Client: A proline in a loop of my target, an N-acetyltransferase domain-containing protein, meets a 94-residue minibinder. What surrounds it?

Target: MALRAFEKADYDLLIRWIDSEELNYQWGGPNFNFPLNRKQLDDHCAKPEVIPLVFVHKGINAGYVELFKLSESKSRVCRVFVSNDFRGQGIAKLMLQQLIELAHIDHNAQVLSLAVFERNTVAKKCYESLGFQVTSHQSGTRSFGGEPWDLLLMEKWL

Starting binder: LSPEEEERINMEILRIQLRIQEYRKLIAASGDPERMARVREAYRRGYGASDDPFARGRAIPGKESAEEFAALPSLPQSVIDFYRAEIRILEALL

Consultant: That is target Pro48, covered by the binder's second helix and the following loop. The binder's first helix lies across target Leu3, Ile51 and Leu102. All structures and binding effects here come from computation, not measurement. Each mutant is compared with the template, the best design so far.

Client: How should Val39Phe with Ala49Glu rank against the start?

Consultant: Above it, as predicted, so this becomes the template. In the second helix, Val39 only grazes target Pro48, whereas Phe39 rests against it, and aromatic rings often suit proline. Binder loop position 49 gives up a faint contact with target Glu72. The ring is a plausible cause, but neither substitution is isolated.

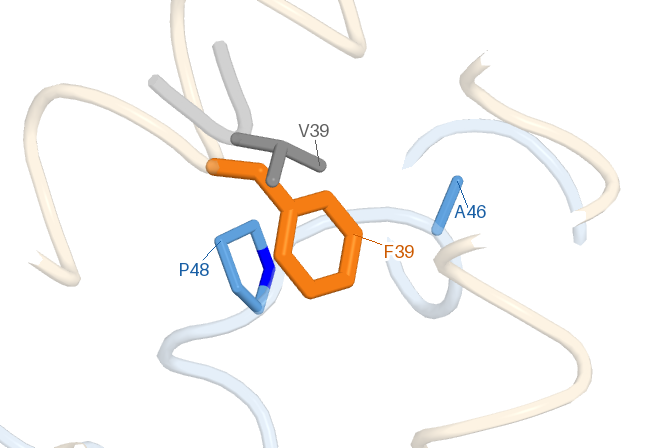
Val39Phe beside target Ala46 and Pro48, with the old side chain gray, the new one orange and target residues blue. Only one of the repeated predictions is pictured each time, with dashes for its possible hydrogen bonds; the text goes by what most predictions agree on, which may be fewer bonds.

Client: Does Arg38Ser with Phe39Ile improve, impair or maintain binding?

Consultant: It likely impairs predicted binding. Binder Arg38 lies against target Lys47 and Pro48 and forms a salt bridge with Glu49; serine merely brushes Lys47. Ile39 still covers the proline. Losing arginine's contacts may outweigh relieving its repulsion with Lys47.

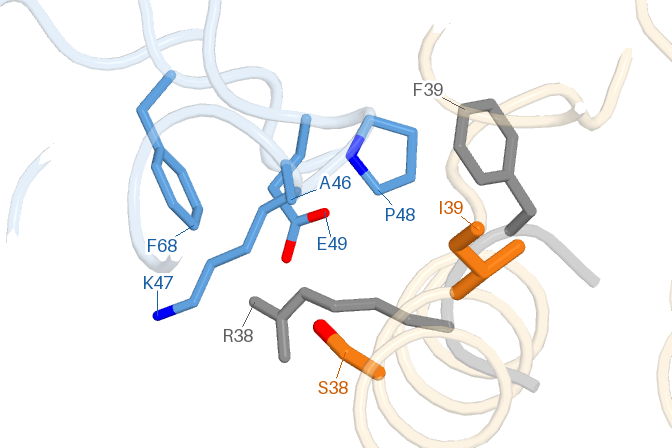
Arg38Ser and Phe39Ile near target Lys47, Pro48 and Glu49.

Client: What is the net effect of Glu7Arg with Gln21Phe?

Consultant: No net effect is predicted, so the template stays. In the first helix, Arg7 removes a negative charge near target Glu101. Phe21 trades a hydrogen bond to the target's Phe6 backbone for contact with Pro52, and binder Lys25 loses its bond to target Cys45. Gains and losses may cancel.

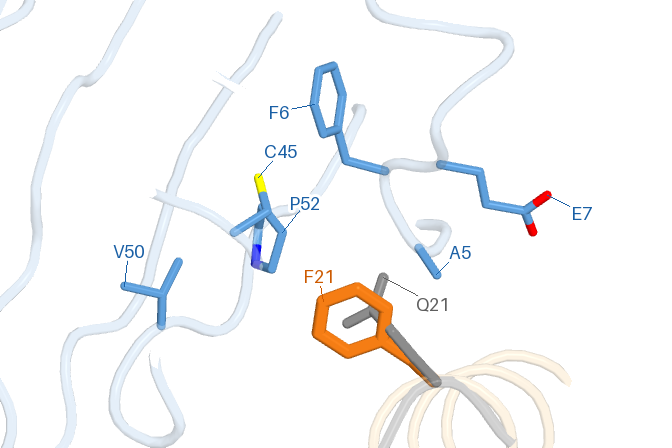
Gln21Phe near target Phe6, Cys45 and Pro52.

Client: Is Gln17Glu with Arg38His harmful or helpful?

Consultant: Very harmful, apparently: the prediction finds no reliable placement. In the template, Gln17 hydrogen-bonds to the target's Ala5 backbone and Arg38 pairs with target Glu49. Glutamate's side chain cannot donate a hydrogen bond, and histidine is shorter and mostly neutral, so either could be responsible.

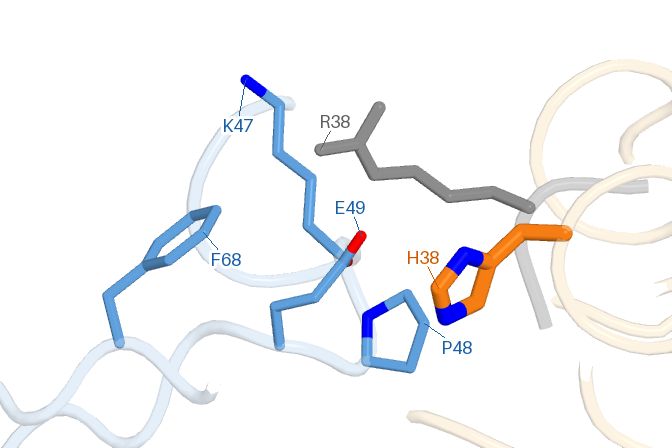
Arg38His overlaid on the template's pose, near target Lys47, Pro48 and Glu49.

Client: Would Gln17Trp with Arg45Gly make the binder better?

Consultant: Probably not; it looks far worse, and its modelled position is uncertain. Tryptophan replaces the amide that bonds to target Ala5 with a bulky ring. Glycine removes the side chain pairing with target Glu49 and may loosen the second helix.

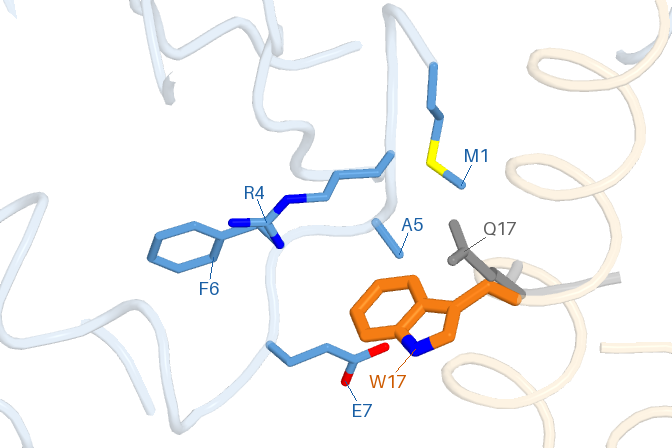
Gln17Trp overlaid on the template's pose, near target Arg4, Ala5 and Phe6.

Client: Should Asn10Tyr with Gln21Ile keep, gain or lose binding?

Consultant: It is expected to lose a great deal, with no dependable docking. Binder Asn10 only skims target Met1 and Ala2, while Gln21 bonds to target Phe6. The earlier Phe21 mutant holds level without that bond, so I suspect tyrosine's bulk or isoleucine's branched shape.

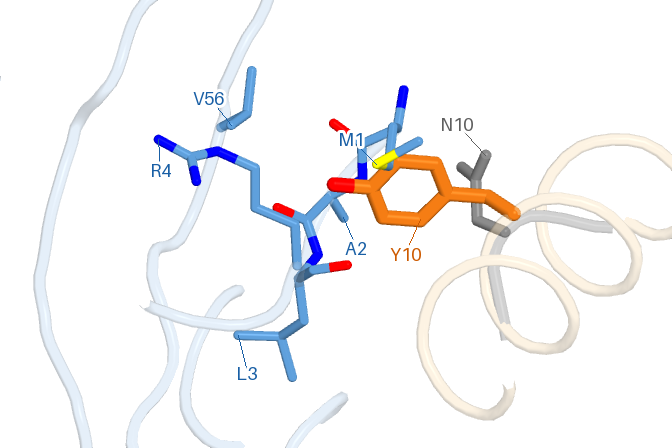
Asn10Tyr overlaid on the template's pose, near target Met1, Ala2 and Leu3.

Client: Where does Glu7Arg with Pro61Val rank?

Consultant: Above the template in predicted binding, and both substitutions carry forward. Arg7 hardly reaches target Glu101, suggesting relief of repulsion more than a new attraction. Position 61, in the third helix, makes no lasting target contact either way, and binder Arg35 loses contacts with target Asp42 and Ala46. Since Glu7Arg also appears in a level mutant, Val61 may matter indirectly.

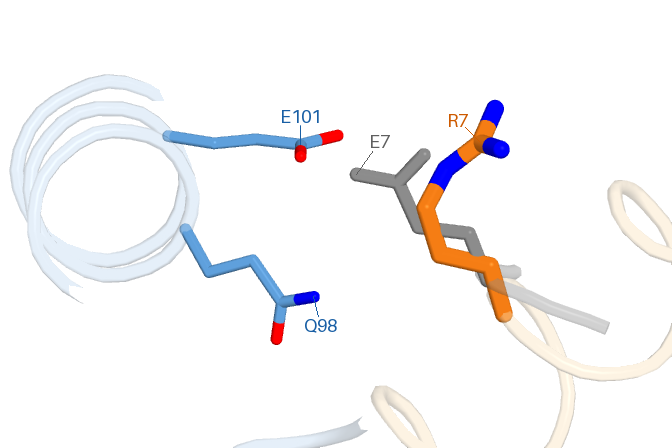
Glu7Arg near target Gln98 and Glu101.

Client: What is your estimate for Leu14Tyr with Tyr47Glu?

Consultant: It likely impairs modelled binding severely. Leu14, in the first helix, nestles among target Leu3, Arg4, Leu53 and Leu102. Tyrosine reaches Met1 and hydrogen-bonds to His107 but leaves Leu3 and Arg4, while binder Leu18 loses target Ile51 and Leu102. In the binder's loop, Glu47 gives up tyrosine's contact with target Lys69. One new bond seems poor compensation for that much packing.

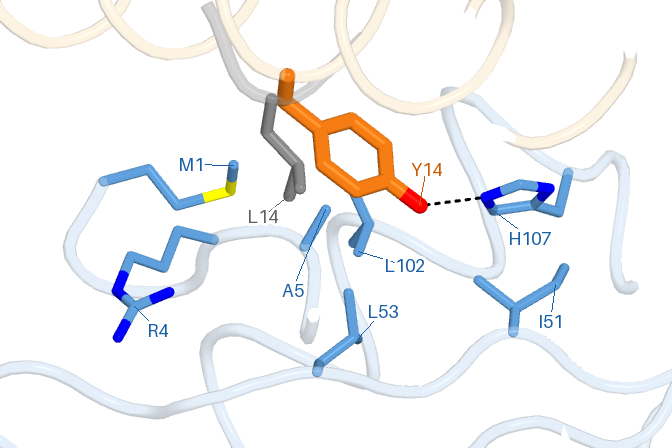
Leu14Tyr among target Met1, Leu53, Leu102 and His107.

Client: What does Gln17Arg with Tyr47Phe do overall?

Consultant: No net change is predicted, so neither is kept. Arg17 loses the backbone bond to target Ala5. Phe47 lies against target Glu49, Lys69 and Ser71, and its backbone bonds to Lys69. Better loop contacts may offset the loss on the helix.

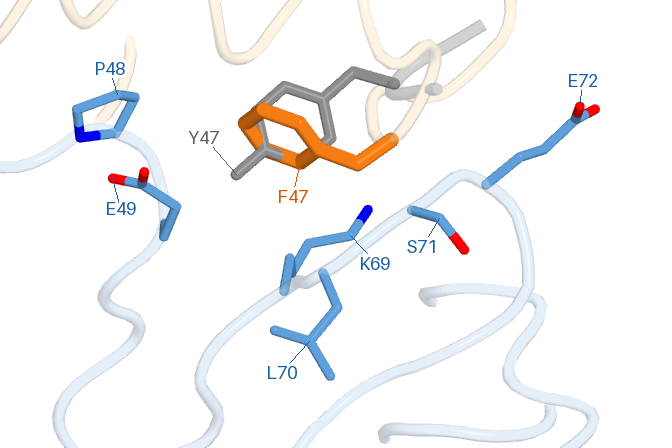
Tyr47Phe near target Glu49, Lys69 and Ser71.

Client: Does Arg15Val with Arg38Pro help or harm?

Consultant: It apparently does great harm, leaving no trustworthy modelled complex. Binder Arg15 and Arg38 form salt bridges with target Asp106 and Glu49, respectively. Neither replacement is charged, and proline may also distort the second helix.

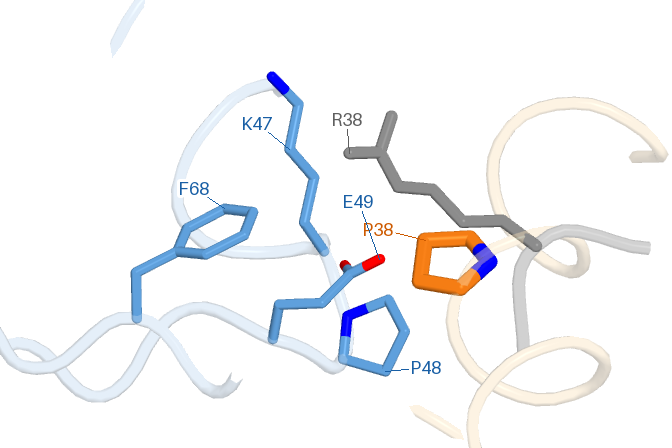
Arg38Pro overlaid on the template's pose, near target Lys47, Pro48 and Glu49.

Client: Would Leu14Trp with Gly46Tyr be an improvement?

Consultant: Probably not; the prediction is far worse. Trp14 retains target Leu53 and Leu102 but loses Leu3 and Arg4, and binder Gln17 loses its bond to target Ala5. Loop residue Tyr46 adds packing against target Glu49, Leu70 and Ser71 without rescuing the mutant. The large indole may push the first helix off the target's opening strand.

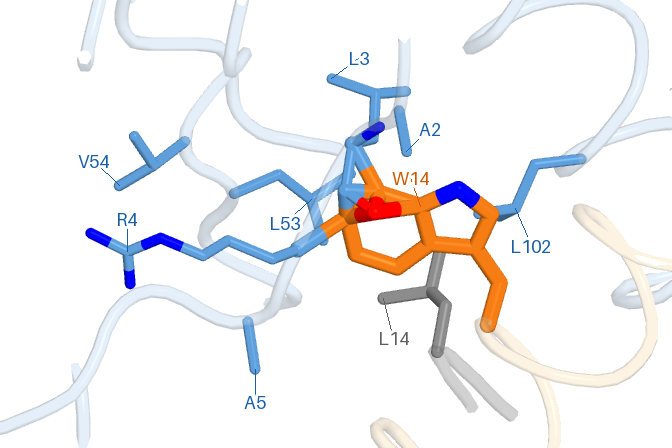
Leu14Trp among target Leu3, Arg4, Leu53 and Leu102.

Client: Is Leu18Phe with Lys25Arg expected to keep, gain or lose binding?

Consultant: It is expected to lose binding. Both sit in the first helix. Phe18 keeps target Ile51, Leu53 and Leu102 and adds His107, while Arg25, like lysine, bonds to the backbone of target Cys45, Lys47 and Val50. The contacts do not explain the decline.

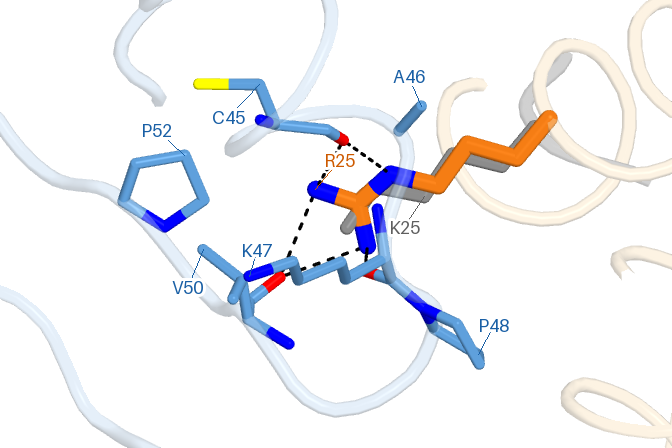
Lys25Arg near target Cys45, Lys47 and Val50.

Client: How does Leu14Phe with Arg45Ala rank against the template?

Consultant: Far below it, by prediction. Phe14 touches the same four target residues as leucine. Arg45 in this template only skims target Leu70, Ser71 and Glu72, and alanine still brushes Glu72. Contacts explain little, though every mutant with an aromatic at binder position 14 fares badly, hinting at limited room.

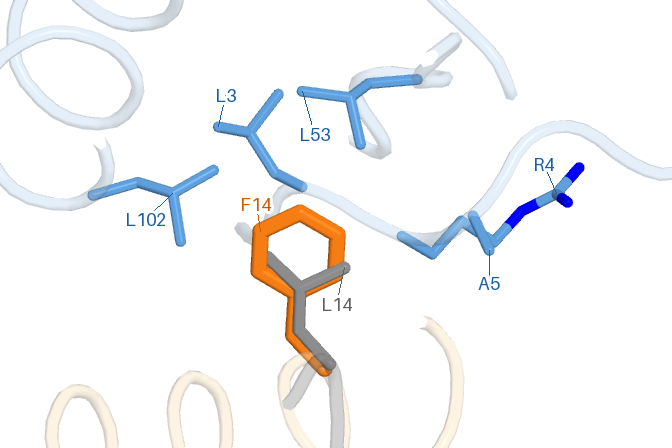
Leu14Phe among target Leu3, Arg4, Leu53 and Leu102.

Client: Does Glu34Ala with Ile89Arg improve, impair or maintain binding?

Consultant: It likely maintains computed binding, and the template stays. These positions, in the second and fifth helices, have no persistent target contact before or after, which may explain their tolerance.

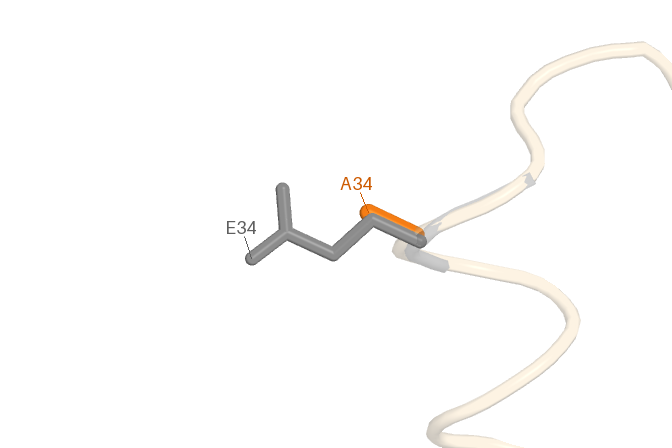
Glu34Ala, with no target residue close enough to draw.

Client: What is the net effect of Leu18Lys with Phe39Val?

Consultant: A large net loss is predicted, and the binder sits differently. Lys18 loses leucine's hold on target Ile51, Leu53 and Leu102, and Val39 no longer engages target Pro48. Burying a charge in that oily patch is probably costly, though removing the ring may contribute.

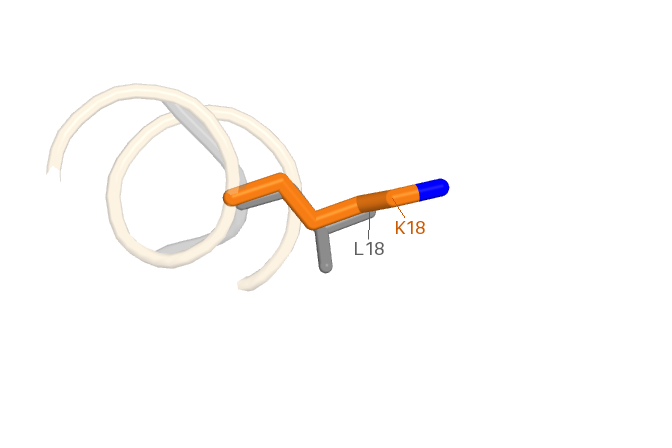
Leu18Lys with the old binder overlaid on the new pose and no target residue close enough to draw.

Client: Which design is best overall?

Consultant: The one carrying Glu7Arg, Val39Phe, Ala49Glu and Pro61Val. It is predicted to bind far better than the start, with a confidently modelled interface.

Final binder: LSPEEERRINMEILRIQLRIQEYRKLIAASGDPERMARFREAYRRGYGESDDPFARGRAIVGKESAEEFAALPSLPQSVIDFYRAEIRILEALL

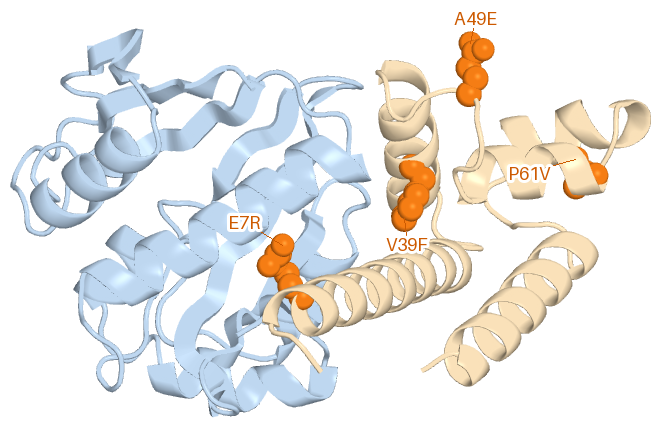
The final complex, with the target pale blue, the binder pale orange and side chains that differ from the start as orange spheres.

Client: So what does this target want from a binder?

Consultant: The substitutions come in pairs, so individual preferences are inferred. On the first helix, the predictions favor leucines at 14 and 18 against the hydrophobic patch around target Leu53 and Leu102. They favor hydrogen-bond donors for the target's backbone, as in Gln17, Gln21 and Lys25, along with Arg15 opposite target Asp106 and perhaps no acid at position 7.

On the second helix, they favor Phe39 against target Pro48 and Arg38 reaching target Glu49, followed by tyrosine or phenylalanine at loop position 47 beside target Lys69. They argue against aromatics at binder position 14, a charge at 18, and giving up the arginines at 15 and 38.